Biochemist: The target is a helix-turn-helix DNA binding domain protein from unclassified Caudoviricetes: MSTSHMDMSGQILAALRRKAEAMTVGEVVDAVHRASGIRWHRSSVERALRRMVAGGMVDAVRQEAGSPRFEVTQ

The starting binder is a nanobody, numbered sequentially along its chain: QVQLVESGGGLVQAGGSLRLACIASGRTSSIYDMAWFRQAPGKEREFVAAIRWSDGSTYYGESVKGRFTISRDNAKNTVYLQMNRLKPEDTAVYFCAATVIPPSEYDELEQWEFWGQGTQVTVSS

A model of the two together, with the target as the first chain:
Amino acid sequence: MSTSHMDMSGQILAALRRKAEAMTVGEVVDAVHRASGIRWHRSSVERALRRMVAGGMVDAVRQEAGSPRFEVTQ
Amino acid sequence: QVQLVESGGGLVQAGGSLRLACIASGRTSSIYDMAWFRQAPGKEREFVAAIRWSDGSTYYGESVKGRFTISRDNAKNTVYLQMNRLKPEDTAVYFCAATVIPPSEYDELEQWEFWGQGTQVTVSS
Repeated sequence: MSTSHMDMSGQILAALRRKAEAMTVGEVVDAVHRASGIRWHRSSVERALRRMVAGGMVDAVRQEAGSPRFEVTQ
Repeated sequence: QVQLVESGGGLVQAGGSLRLACIASGRTSSIYDMAWFRQAPGKEREFVAAIRWSDGSTYYGESVKGRFTISRDNAKNTVYLQMNRLKPEDTAVYFCAATVIPPSEYDELEQWEFWGQGTQVTVSS
């Protein structure tokens, strides 16, 4: 199944699952764009990540400096 | 998952004071901001105050500024709301909230991922 047939949330999860390192919101936007051809609005991606964190599918990693980073929950 | 539990609510006369506490548990190392909201019967949930976990910066809603103080105890993963000079219009259920992404708009409910169950504050005249 290609990422172009998934909704935004599916595309975000796929990007997070492929990457070995936690990603910022901007990096997720870029990774999804690279994989799907779709550049979702940053605020939409942010809102989806908040819901995924609330739902336990994604973990947020607080940084001493810089933006929070996100990874799938193990 | 972050879990939030509020305490300290109760009945108090107008002009009185109460101190609320919110204890966070779970993956608390990811929290950026914590906040208090309140909801009176028949009204929308309203922003009260917020605190940035990293540096202790505070933000207040206009209706409570000067009367309420938000503070934190990082060692206990606890946020407090000191409520002074209480008025009957402060009567509400008070909710603790937390977010892992710094809000751009503190009063936007969707920017807070985690919520407590609430504690009732009743201010009698």

Where does it sit?

Structural biologist: Its CDR1 lies along the target's strand from D59 to R62, while CDR3 meets helical residues E46, R50, V53 and A54, plus nearby P68 and F70. All structures and binding effects here are computed, not measured.

Biochemist: Assume Y32D/V100I is introduced. Is binding predicted to drop?

Structural biologist: Yes, sharply. Originally, Y32 in CDR1 rests against the target's R62 and P68, and V100 in CDR3 against its V53 and A60. The variant cannot be placed reliably. Losing the ring or enlarging the valine could each be responsible.

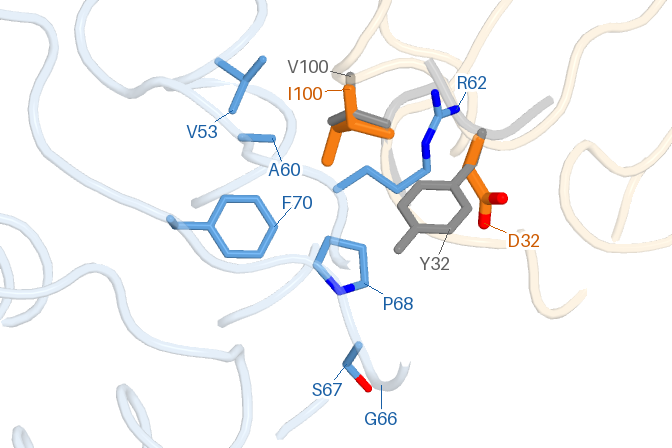
Y32D/V100I near target V53, A60, R62 and P68, with old side chains gray, new ones orange and target residues blue. Only one of the repeated predictions is pictured each time, with dashes for its possible hydrogen bonds; the text goes by what most predictions agree on, which may be fewer bonds.

Biochemist: Is the S54T variant a stronger or weaker binder?

Structural biologist: Stronger, by prediction, so it becomes the incumbent. This CDR2 serine has no consistent contact, whereas threonine leans on the target's R62, plausibly through its extra methyl. The binder's E113 also picks up target A54.

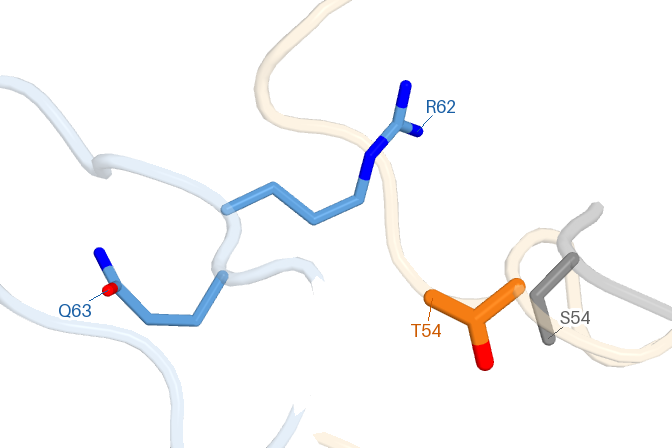
S54T with target R62 and Q63.

Biochemist: Is T54K/P103Y likely to hurt the interaction?

Structural biologist: Yes, it likely hurts badly. T54 touches the target's R62, and P103 in CDR3 only grazes its R50. With both changed, no dependable pose emerges. Lysine may repel R62, or losing proline may loosen the loop; the two effects cannot be separated.

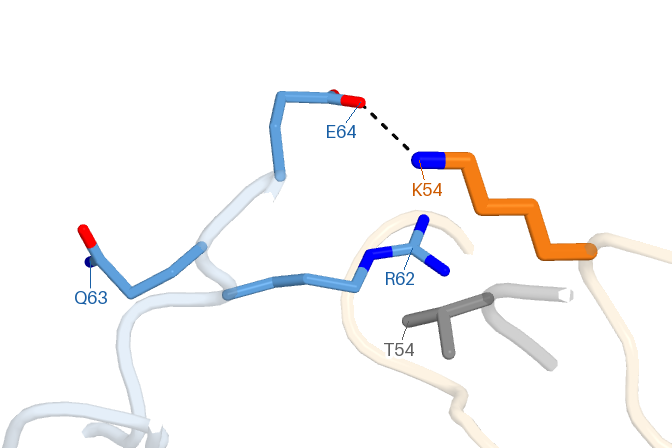
T54K with target R62, Q63 and E64.

Biochemist: Rate P102I as a modification.

Structural biologist: Very harmful, most likely. This CDR3 proline sits against the target's P68; isoleucine loses that contact and merely brushes R50. The binder's E113 also leaves target A54. I infer that the proline ring helps shape the loop.

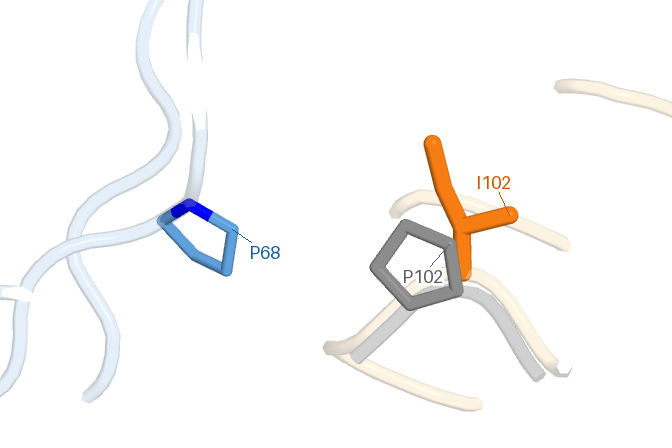
P102I with target P68.

Biochemist: Suppose we make E113I. Does predicted binding fall?

Structural biologist: No, it rises, and this is the new incumbent. The CDR3 glutamate touches the target's R50 and A54, forming a salt bridge with R50. Isoleucine gives up the bridge but touches both and adds V53. Hydrogen bonds to R50 from the binder's T99, I101 and Q111 also disappear, so covering this nonpolar patch apparently outweighs considerable polar bonding.

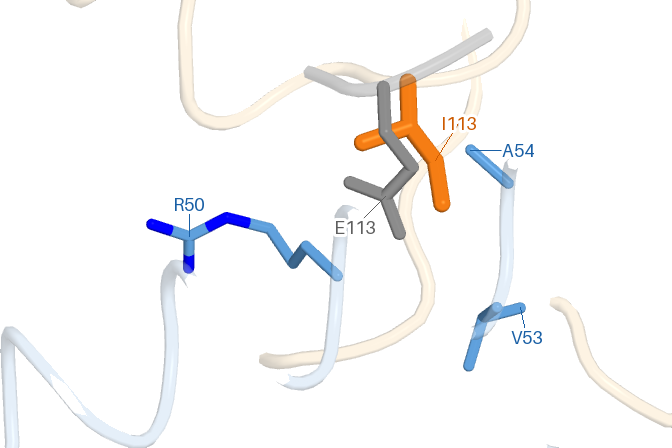
E113I with target R50, V53 and A54.

Biochemist: Does V100L bind more strongly or more weakly than the incumbent?

Structural biologist: Far more weakly, the prediction says. Valine nestles against the target's V53 and A60, while leucine leaves the binder without a credible pose. The space seems too tight for a longer side chain.

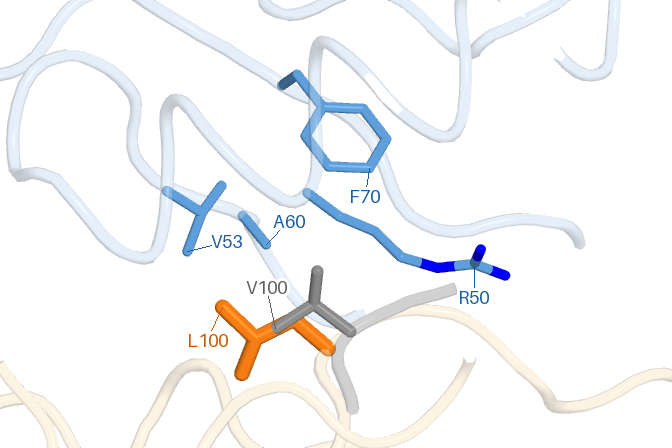
V100L with target R50, V53, A60 and F70.

Biochemist: Would T99L damage the interaction?

Structural biologist: No, it probably stays the same, and the incumbent stands. By now this CDR3 threonine scarcely reaches the target's R50, and leucine makes no lasting contact, so little seems to be at stake.

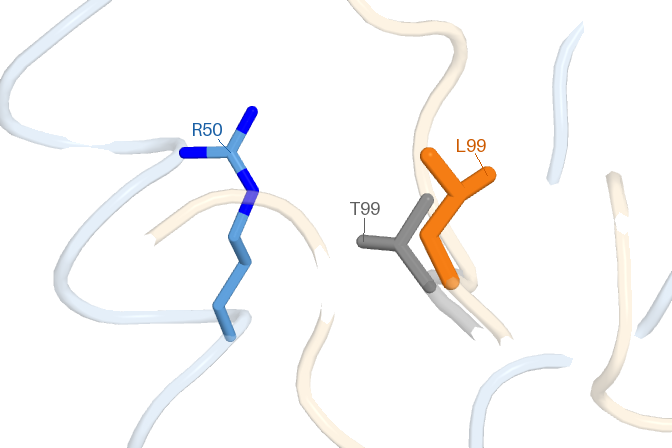
T99L with target R50.

Biochemist: How would you rate T99H/I101N?

Structural biologist: Most likely very damaging. T99 is marginal, but the binder's I101 lies against the target's E46, R50 and F70. The variant has no trustworthy pose. I suspect polar asparagine suits that surface poorly, although histidine may contribute.

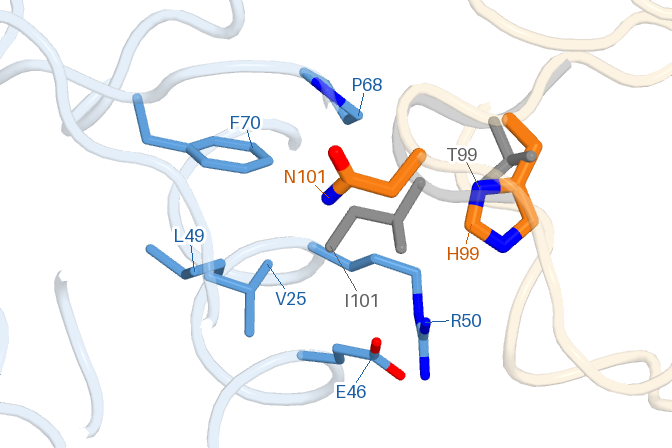
T99H/I101N laid onto the earlier design's pose, with target V25, E46, R50 and F70.

Biochemist: With P102H, is binding predicted to drop?

Structural biologist: Yes, steeply. Like isoleucine, histidine gives up proline's contact with the target's P68 and only skims R50. Such different replacements behaving alike suggests that proline's backbone constraint matters.

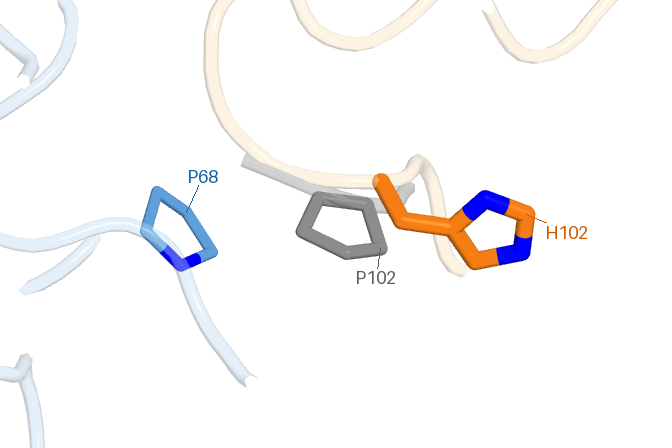
P102H with target P68.

Biochemist: Is I101L stronger or weaker than the incumbent?

Structural biologist: Predicted stronger, and it takes over. Leucine keeps isoleucine's contacts with the target's E46 and F70, drops R50, and reaches V25 and P68, while the binder's P102 comes off P68. Branching farther from the backbone seems to fit this largely hydrophobic surface better.

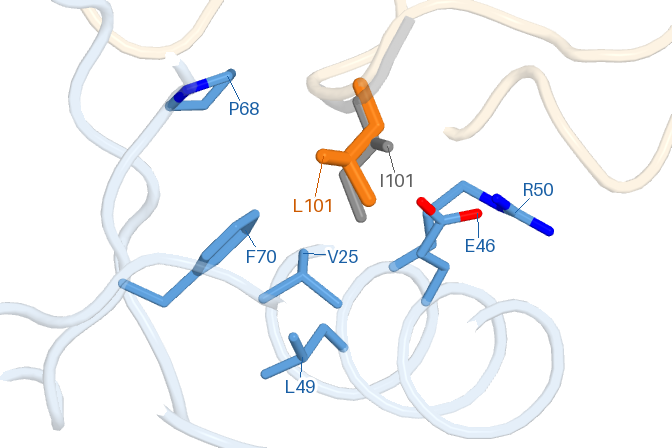
I101L with target V25, E46, R50, P68 and F70.

Biochemist: Is S30I likely to hurt?

Structural biologist: Yes, severely, in the prediction. This CDR1 serine touches the target's A60 and hydrogen bonds to its backbone. Isoleucine keeps the touch but has no hydroxyl for the bond. The binder's T28 also loses its backbone hydrogen bond to target R62.

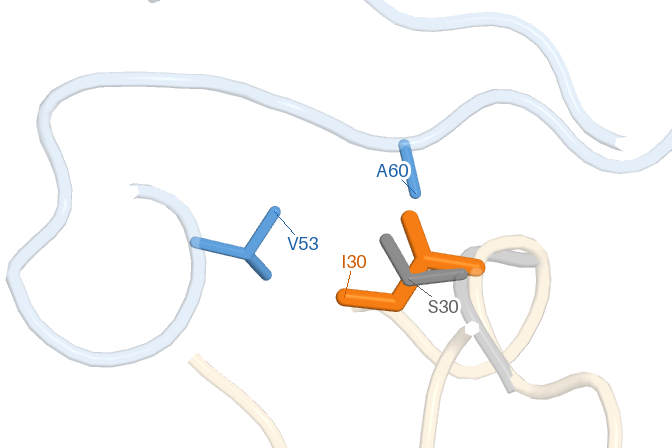
S30I with target V53 and A60.

Biochemist: And your rating for S30L?

Structural biologist: Very harmful, most likely. Leucine contacts the target's D59 and A60, but serine's hydrogen bond goes, as does the backbone pairing of binder S29 with target R62. Extra bulk may push CDR1 off the strand.

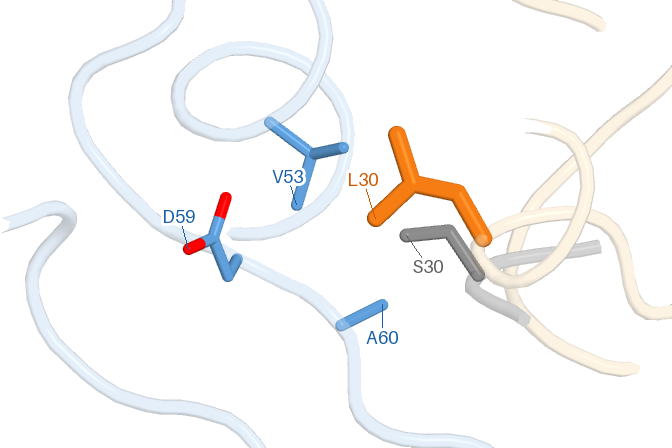
S30L with target V53, D59 and A60.

Biochemist: Assume I31T/I113L. Does predicted binding decline?

Structural biologist: Yes, greatly. In CDR1, threonine keeps I31's backbone bond to the target's R62 and adds a side-chain bond, while binder Y32 gains one to target G66. However, L113 retains only target V53 and A54, losing R50. The binder's Q1 and S29 lose hydrogen bonds to target A54 and R62 respectively, and its S30 comes away from A60. Neither mutation can be blamed individually.

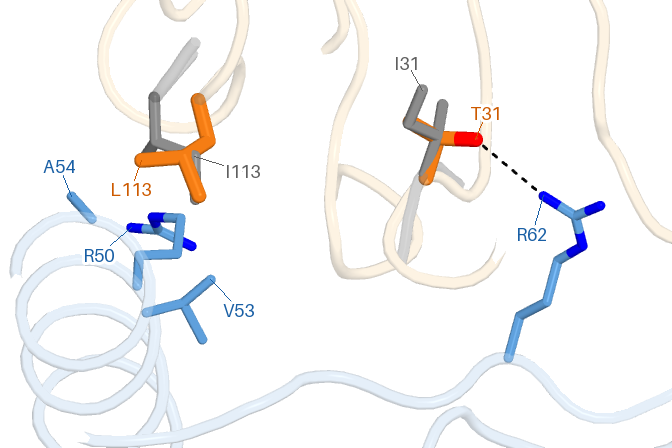
I31T/I113L with target R50, V53, A54 and R62.

Biochemist: Does S29H/W53Q come out stronger or weaker?

Structural biologist: Stronger, as modelled, making it the incumbent. In CDR1, histidine keeps serine's backbone pairing with the target's R62, though another bond to R62 goes. It also hydrogen bonds to target D59 and rests on V61. In CDR2, glutamine touches R62 as tryptophan does. The new contacts point toward histidine, but neither mutation is assessed alone.

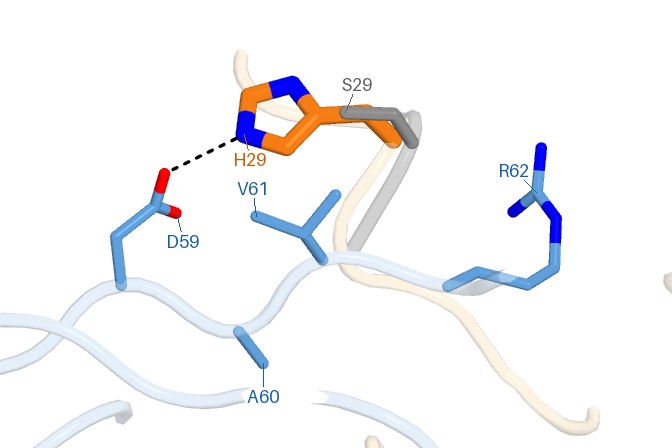
S29H with target D59, A60, V61 and R62.

Biochemist: Would I113V impair the interaction?

Structural biologist: No, it probably stays level, so isoleucine remains. Valine covers the same target residues, R50, V53 and A54, and the binder's V100 gains target F70. The smaller beta-branched side chain seems sufficient.

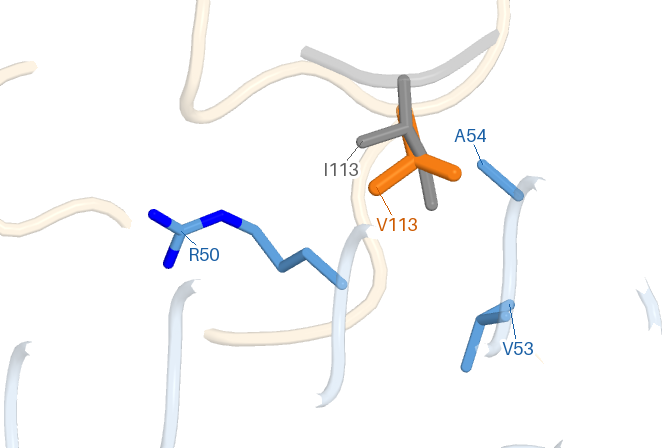
I113V with target R50, V53 and A54.

Biochemist: Rate S30R for me.

Structural biologist: Most likely a large loss. In the incumbent, serine hydrogen bonds to the target's D59 and the backbone of A60. Arginine forms a salt bridge with D59 and still touches A60, but loses that backbone bond. The binder's Q1 also loses its bond to target A54. Again, a small hydroxyl side chain seems to fit best.

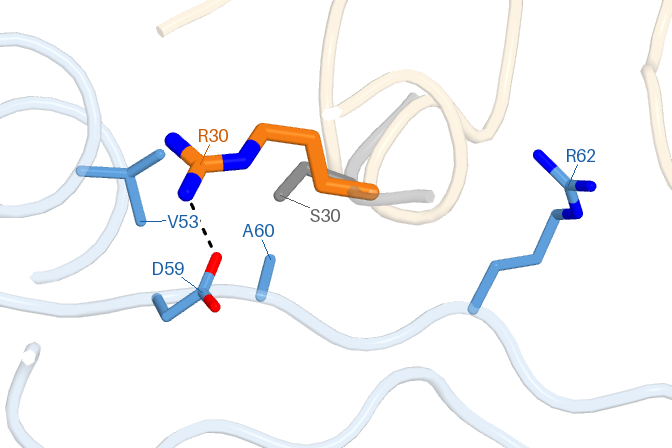
S30R with target V53, D59, A60 and R62.

Biochemist: If V100F goes in, is binding expected to drop?

Structural biologist: Yes, drastically. Valine's fit against the target's V53 and A60 gives way to no reliable pose. As with leucine, crowding is the likely cause.

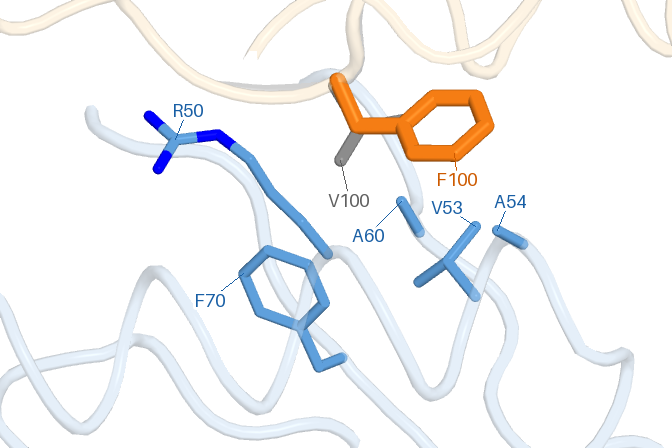
V100F with target R50, V53, A54, A60 and F70.

Biochemist: Is E110G stronger or weaker than the incumbent?

Structural biologist: Neither; it is predicted about on par and is not kept. Glutamate and glycine at this CDR3 position both hardly reach the target's R50, so the charge appears to contribute little.

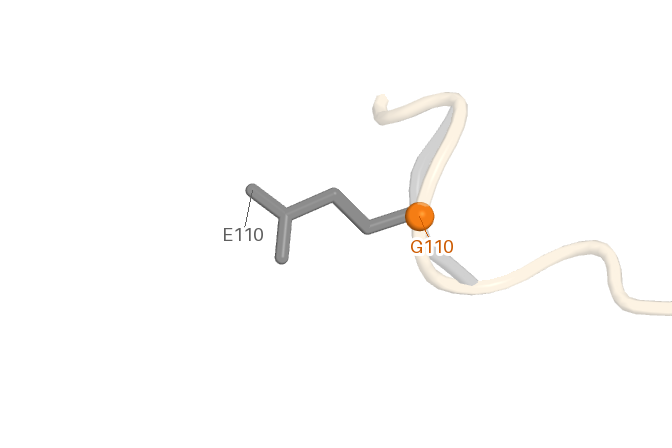
E110G, with no target residue close enough to be drawn.

Biochemist: Which design is best overall?

Structural biologist: The one carrying S29H/W53Q/S54T/I101L/E113I. It is predicted to bind far better than the start, with a confidently modelled interface: QVQLVESGGGLVQAGGSLRLACIASGRTHSIYDMAWFRQAPGKEREFVAAIRQTDGSTYYGESVKGRFTISRDNAKNTVYLQMNRLKPEDTAVYFCAATVLPPSEYDELEQWIFWGQGTQVTVSS

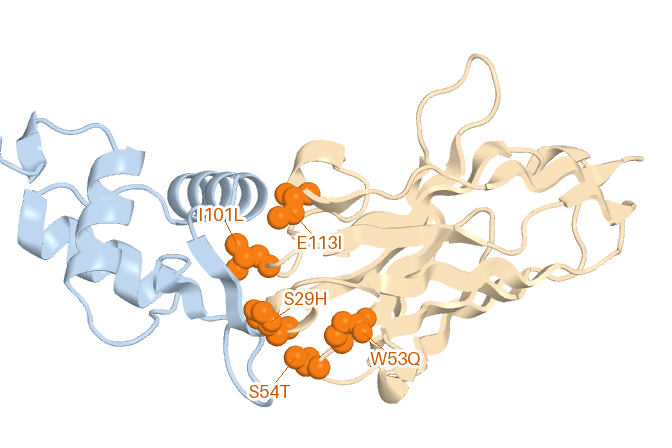
The final complex, with the target pale blue, the binder pale orange and side chains that differ from the start as orange spheres.

Biochemist: What does this target want from a binder?

Structural biologist: The predictions favor closely fitted hydrophobic side chains in CDR3: valine at 100 against the target's V53 and A60, leucine at 101 against its V25, E46, P68 and F70, and isoleucine or valine at 113 across its R50, V53 and A54. Proline is preferred at 102, probably for loop shape.

Along the target's strand, they favor CDR1 hydrogen bonding: the binder's backbone engaging R62, serine at 30 bonding to D59 and A60, and R27 pairing with D59. Threonine at binder position 54 helps, as does histidine at 29 together with glutamine at 53. Binder positions 99 and 110 tolerate leucine and glycine respectively.

The predictions argue against enlarging the binder's S30 or V100, replacing its P102, or pursuing a salt bridge at the expense of a close fit.